# Side-chain changes in a minibinder against a DUF3889 protein

The target is a DUF3889 domain-containing protein from Bacillales.

Target sequence: MFINDYYGYGQNIYSFHPYTYHPLPKSQFPAVDAYRQQSIQGQATWTTGGQVTKCGIPWSTNEYMTAAVSQNAPYRCGQMLKITNPNNQREIIVTVVDTVQGYPSNRINLHRRAFEALGVNPQIGVLNIQITPSPQLEQEKWGKYLLEVTQTAYPNYKVTEYQSVEKTSITNNQTREVYDYFLQSPQESITIRGTVVYNPNTDRVVSFDIKEI

Starting binder: MTREEKALEILRKNPKIRKDYFKWLEENPDFKFHFSPKKAGKTLTPEHRFVLIAVFFLAAFYGIDFR

Backbone model:
């Protein structure tokens, strides 16, 4: 089985995939509250991983940019976390794949390769870190999910760029997001409009739609 | 290997993910997916619909990137 290990969230949010993301100017949309980035001080340990994870996501995901979190931490399976080494300012983005029993909520267990990417020798055992959920990744994650569906639905086209065109609070429990995807084949270019409606408090998805425009 | 084949293989090889996918479908009976392909050159079959919904699920809830 082959899974591409250069998933964009594991390297850089602006350069993690071959597609160019160009958000429309904010004057074209209702103002969206800026999410305050909340970071906490914590510690990282490391592991070489196991074959089975509690989330069912392999430790090898995104070139081993993966972590297990405390059962007491408020992080979900598949969630992206930014991990910063405050001593050298190196940053990585990791995917939550597993849990660790007995850790306090601010201690995270990184794959060894993710730990090394923070610029330290694993023999130190424990590293002081900052843990930051990325607000930008959370704000635009639905566009990424619809991108994956779009690529799957149009295998003979390449997505050259995509953009957010709408985010609307329908009710306190329903938000609609719309993205346009620009696809090219040797014969033509087409535009695909993806729409998702979800509960922003629970991330429960009500619907999604893929439409040629 | 196509993205469809990759998604199906992930479900086949990972019983917990597969169980979670079917549970998610059961718990969200009002979930709607609309796809109106004109230029894709494909007829949307029940199997194709199943796989497209699975791709969304894997990306959204498991952080899977199908590149």
């Amino acid at each position: 089985m082959f899974i591409n290990d250069y998933y964009g969230y594991g390297q850089n949010i602006y350069s993690f995939h071959p597609y160019t993301y160009h958000p429309l100017p904010k004057s074209q949309f209702p103002a969206v509250d800026a999410y305050r980035q909340q970071s906490i001080q914590g510690q990282a340990t490391w592991t070489t991983g196991g074959q089975v994870t509690k989330c069912g996501i392999p430790w090898s995901t995104n070139e081993y940019m993966t972590a297990a979190v405390s059962q007491n931490a408020p992080y979900r399976c598949g969630q992206m976390l930014k991990i910063t080494n405050p001593n050298n300012q190196r940053e990585i983005i990791v995917t939550v794949v597993d849990t660790v029993q007995g850790y306090p909520s601010n201690r995270i267990n990184l794959h060894r390769r993710a730990f090394e990417a923070l610029g330290v020798n694993p023999q130190i055992g424990v590293l002081n870190i900052q843990i930051t959920p990325s607000p930008q990744l959370e704000q635009e994650k639905w566009g990424k999910y619809l991108l994956e569906v779009t690529q799957t639905a149009y295998p003979n086209y390449k997505v050259t760029e995509y953009q957010s065109v709408e985010k609307t609070s329908i009710t306190n429990n329903q938000t609609r997001e719309v993205y346009d995807y620009f696809l090219q084949s040797p014969q033509e270019s087409i535009t695909i409009r993806g729409t998702v409606v979800y509960n922003p408090n629970t991330d429960r998805v009500v619907s999604f739609d893929i439409k040629e425009i | 290997m196509t993205r469809e084949e990759k998604a199906l293989e992930i479900l086949r090889k990972n019983p917990k993910i597969r169980k979670d996918y079917f549970k998610w479908l059961e718990e969200n009976p009002d979930f709607k997916f609309h796809f109106s392909p004109k230029k894709a050159g494909k007829t949307l079959t029940p199997e194709h619909r199943f796989v497209l919904i699975a791709v969304f699920f894997l990306a959204a809830f498991y952080g899977i990137d199908f590149r």

All structures here are predicted, and every judgment of binding is computed from their interfaces rather than measured.

## The strand and the end of helix 3

The first mutant, S36T, alters a binder loop residue whose backbone hydrogen-bonds to that of target I210. For S36T, the predicted binding verdict is unfavorable, so the starting binder remains the working design. T36 adds a backbone bond to target E212 and touches K211, but the binder shifts, separating its K39 and A40 from target I190 and Y154. The branched side chain may displace the loop.

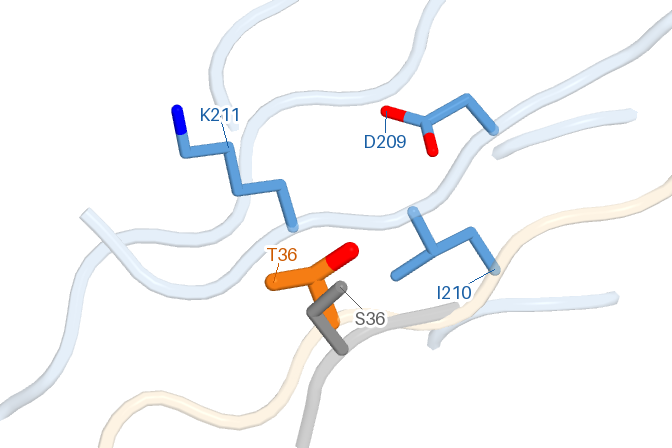
S36T near target D209, I210 and K211, with the old binder laid onto the new pose (old side chain gray, new orange, target blue). Here and below, any dashes link polar atoms that lie close in one sampled model; the text follows the consensus of the predictions, so the two can differ.

In N28W+A59Y+D65L+R67L, the original N28 hydrogen-bonds to target R204, A59 lies against Y145 and E148, D65 sits near the like-charged E148, and R67 has no stable partner. With these changes, the binder is predicted to bind worse. W28 meets target V205, Y59 adds K144, and L65 touches E148, which binder F66 leaves. Losing the R204 bond may outweigh the relief of charge repulsion.

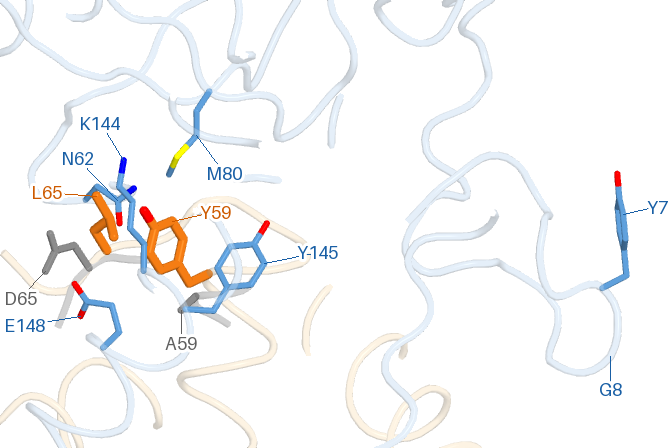
D65L and A59Y, with target residues including K144, Y145 and E148.

R3I+F33L+F61M+D65P replaces R3, against target Q151 and T152; the strand's F33, on F208 and I210; F61, grazing D203; and D65, near E148. Against the target, this form is predicted to perform far worse than the working design. No reliable complex emerges, so contacts cannot identify the cause.

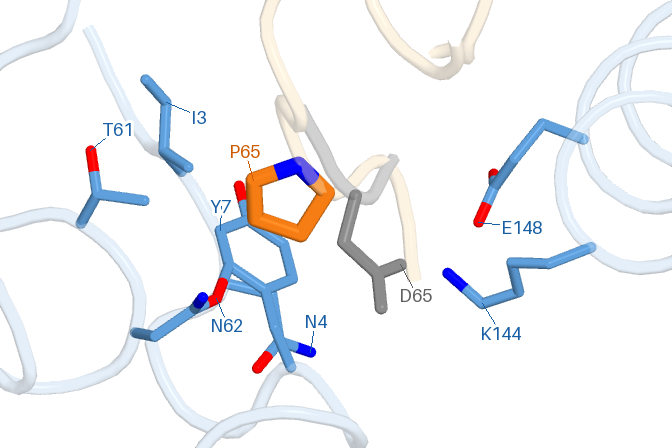
D65P laid onto the earlier pose, with target residues including K144 and E148.

F33S+A60I+F66W+R67L changes F33 again, along with A60 on target Y145, F66 on E148, and the unengaged R67. In prediction, this set underperforms the working design by a wide margin. Its placement is uncertain, though serine plausibly cannot cover target F208 and I210 as a phenyl ring does.

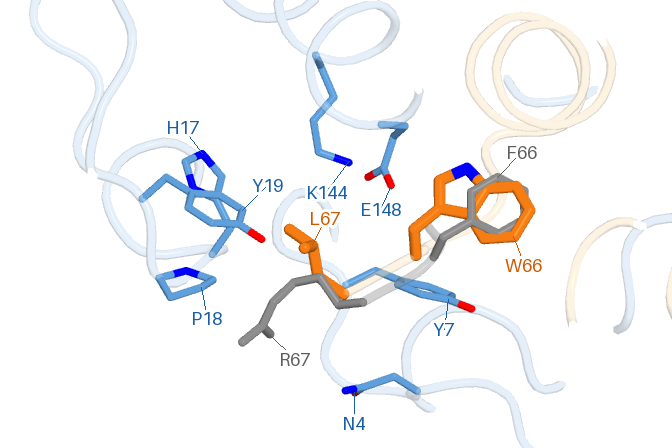
R67L and F66W laid onto the earlier pose, with target residues including Y19, K144 and E148.

E9L+F31W+F33L+A60L alters E9, which lacks a lasting contact; F31, on target V205, S207 and F208; F33, on F208 and I210; and A60, on Y145. With these present, the binder's hold is expected to loosen greatly. L60 adds target V32 and W142, and binder E27 forms a salt bridge with R204, but W31 and L33 each retain only F208. Thinner packing along the target strand may outweigh those gains.

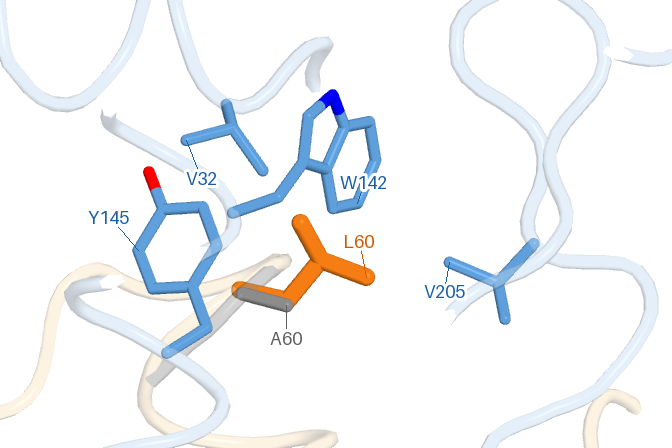
A60L among target V32, W142, Y145 and V205.

## The loops and the patch at target W142

In K16E+K39R+A60Q+Y62F, the old K39 pairs with target E188 and touches I190 and E212, while A60 rests on Y145. Binder K16 and Y62 have no consistent partners. The computed verdict is favorable, and this mutant becomes the working design. R39 forms salt bridges with both target E188 and E212 and reaches Y154 and Y157. Q60 adds target W142 and a hydrogen bond to the D203 backbone. Arginine's broad charged group probably suits this acidic, aromatic patch, and glutamine offers both packing and a polar tip, though neither change is isolated here.

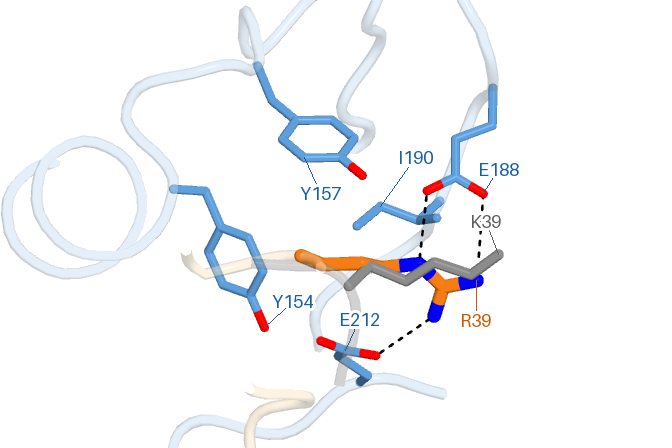
K39R among target Y154, Y157, E188, I190 and E212.

P15I+R39V+Q60W+G63I replaces R39 and Q60, with their bonds to target E188, E212 and D203, plus the noncontacting P15 and G63, which brushes target N62. If these changes are made, predicted binding is far worse. The binder cannot be placed with confidence. Valine's inability to form salt bridges and tryptophan's bulk are possible causes.

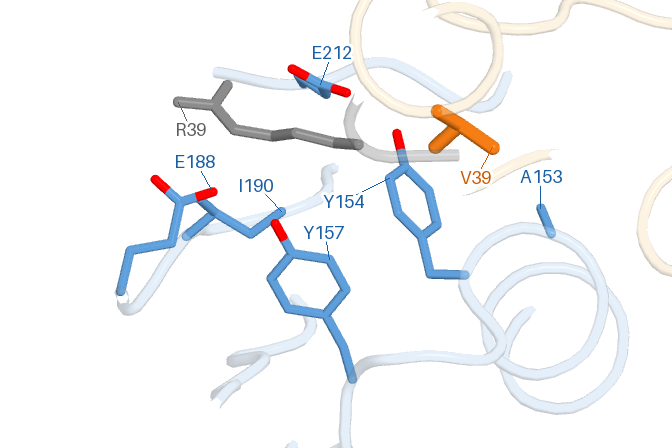
R39V laid onto the earlier pose, with target residues including Y154, E188 and E212.

D20A+S36D+Q60V+F62Y alters D20, against target F16; S36, backbone-bonded to E212; Q60, bonded to D203; and the unengaged F62. This form performs far worse than the working design in the model. D36 keeps its bond and Y62 remains unengaged, but A20 leaves target F16, and V60 touches W142 and Y145 without bonding to D203. Either loss could contribute.

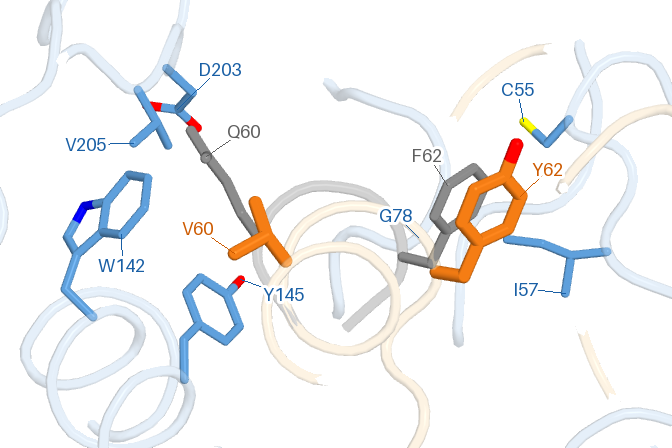
Q60V and F62Y, with target residues including W142, Y145 and D203.

In F22Y+F31L+K42I+D65S, the outgoing F22 touches target I3, F31 covers V205 and F208, K42 has no regular partner, and D65 faces E148. The set outperforms the working design in predicted binding and replaces it. Y22 only grazes target Y6, L31 keeps both partners, I42 meets Y154, and S65 hydrogen-bonds to E148. Binder N28, K32 and F33 also gain packing. Exchanging repulsion for a hydrogen bond and covering Y154 may both help, but their effects cannot be separated.

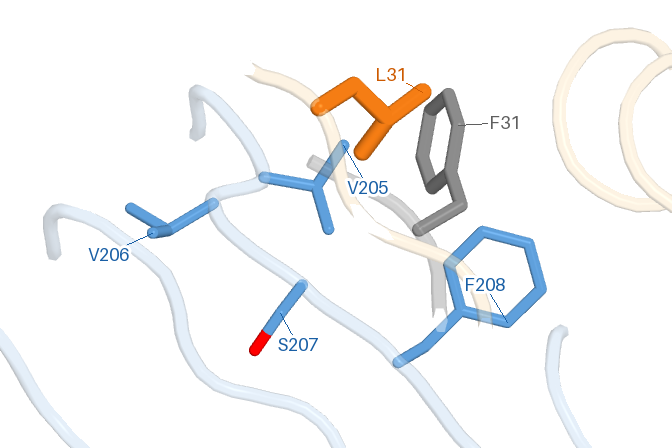
F31L beside target V205, V206, S207 and F208.

## Helix 3 and the aromatic contacts

Q60N shortens by one carbon the side chain that lies on target W142 and Y145 and bonds to D203. With Q60N present, the modelled hold loosens sharply. N60 keeps the aromatic contacts but loses the hydrogen bond, and binder N28 loses its packing against target R204. Because the amide is retained, glutamine's reach appears to be what matters.

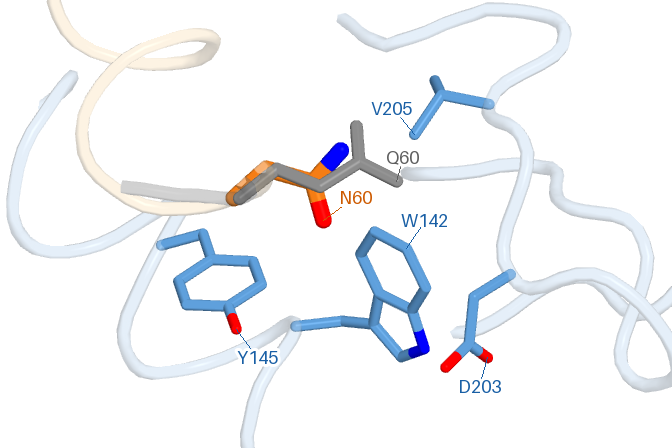
Q60N among target W142, Y145, D203 and V205.

F61L replaces a helix 3 ring that now rests on target Y19. Here the predicted verdict is strongly unfavorable. L61 only skims target Y35, and as the binder moves, its N28, F33 and Q60 lose packing against R204, V149 and W142, respectively. The ring may steady an orientation on which distant contacts depend.

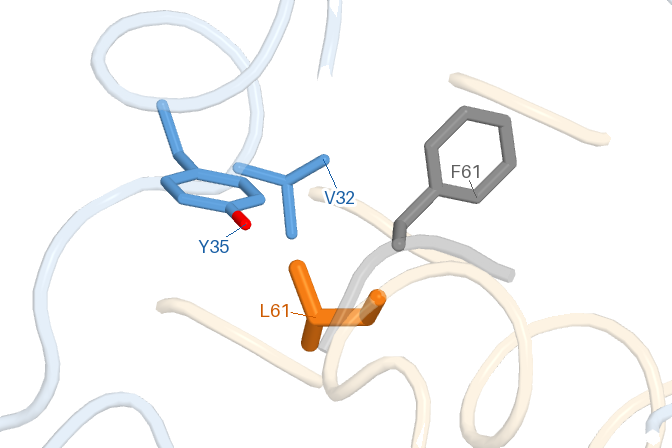
F61L with target V32 and Y35.

E16D+D20E+F33D+F35M changes the noncontacting E16; D20, on target F16; F33, on V149, F208 and D209; and F35, on A153, Y154 and I210. With these changes, the binder is expected to bind far worse. Its D16, E20 and D33 make no lasting contacts, M35 touches only target F208, and binder K32 loses its backbone bonds to V206 and F208. Putting a charge on this nonpolar surface, with both rings gone, probably disrupts the strand pairing.

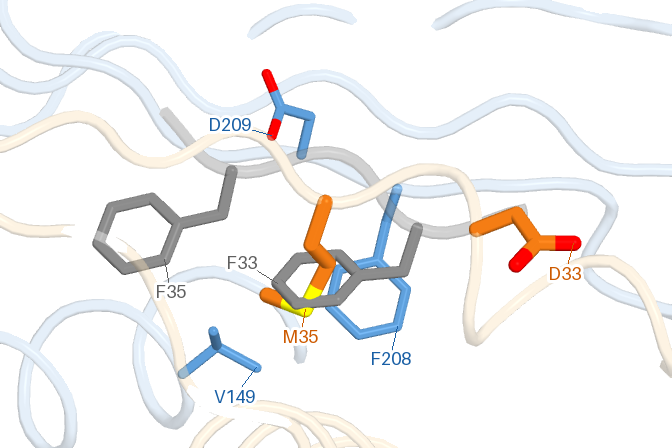
F35M and F33D with target V149, F208 and D209.

In D20E+E27R+F56A+S65H, the old D20 touches target F16, E27 grazes F16 and R204, and S65 bonds to E148. Binder F56 nestles among target W142, Y145, V149, V205 and F208. This form's computed performance falls far below that of the working design. No dependable pose results. Emptying the pocket around F56 is a likely cause, although the other changes may contribute.

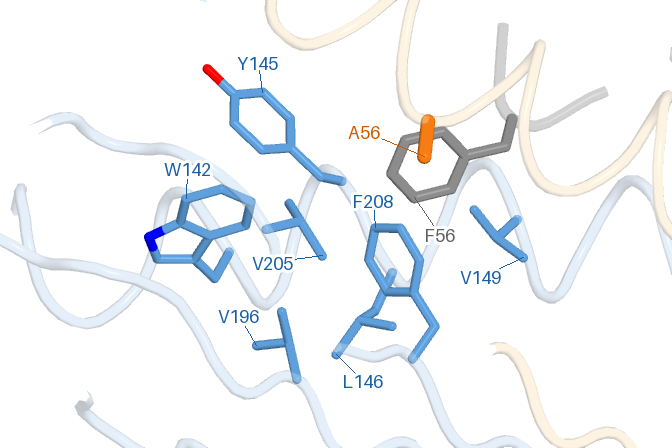
F56A among target residues including W142, Y145, V149 and F208.

## The two ends of helix 3

H48R alters a residue early in helix 3 that makes no persistent target contact. It outperforms the working design in prediction and is carried forward. R48 hydrogen-bonds to the backbone of target T152 and A153 and lies against A153. The pose also shifts, bringing binder K23, W24 and F57 onto target F29. Arginine's length and charge likely suit the exposed carbonyls at the end of the target helix.

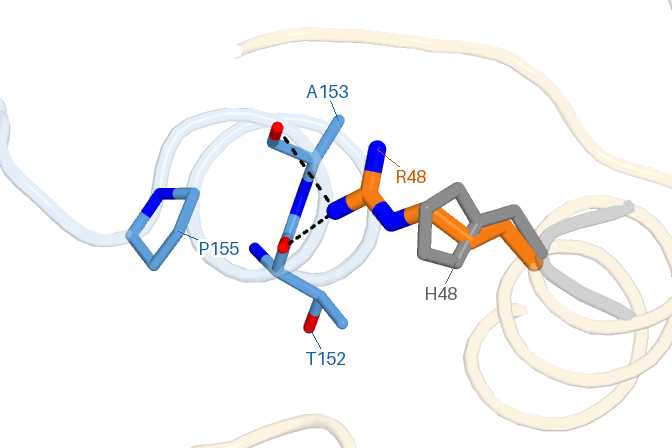
H48R beside target T152, A153 and P155.

K32I+R49Y+Q60L+F61I replaces K32, which pairs with target V206 and F208 and touches S207; R49, brushing Y14; Q60, bonded to D203; and F61, now on F29 and V32. Given these changes, the predicted hold loosens greatly. No trustworthy structure is available to explain this, but it agrees with the earlier single changes at binder positions 60 and 61.

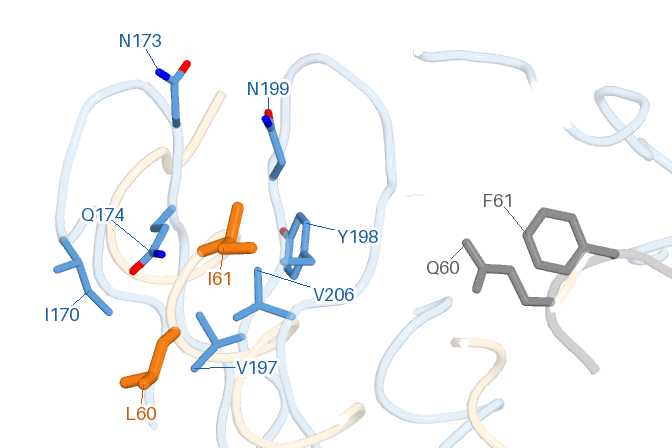
Q60L and F61I laid onto the earlier pose, with target residues including V197, Y198 and V206.

## The whole interface

The best design carries K16E+F22Y+F31L+K39R+K42I+H48R+A60Q+Y62F+D65S. It is predicted to bind far better than the starting binder, with a confidently modelled interface.

Final binder: MTREEKALEILRKNPEIRKDYYKWLEENPDLKFHFSPKRAGITLTPERRFVLIAVFFLAQFFGISFR

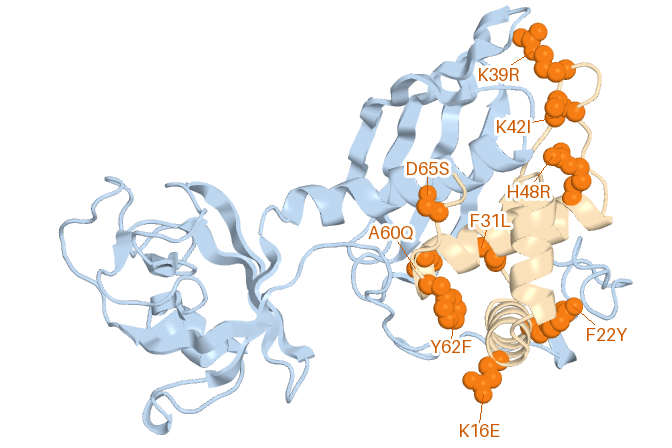
The final complex, with the target pale blue, the binder pale orange and side chains that differ from the start as orange spheres.

The predictions favor a binder whose backbone at positions 32 and 34 pairs with target V206, F208 and I210, flanked by nonpolar side chains. Binder F33, F35 and F56 supply rings, L52 and V55 cover the target helix around V149, and leucine suffices at 31. Phenylalanine is preferred at 61, near target F29 and V32.

Around this core, the predictions favor polar groups with enough reach: glutamine at 60 for the target D203 backbone, and arginine at 48 for the T152 and A153 backbone. Arginine at 39 for target E188 and E212, isoleucine at 42 for Y154, and serine at 65 for E148 also appear suitable, though their support comes only from combined changes.

Single changes argue against threonine at 36, a shorter amide at 60 and leucine at 61. With less certainty, the predictions also favor keeping the rings at 33, 35 and 56, and avoiding an acidic side chain beside target E148.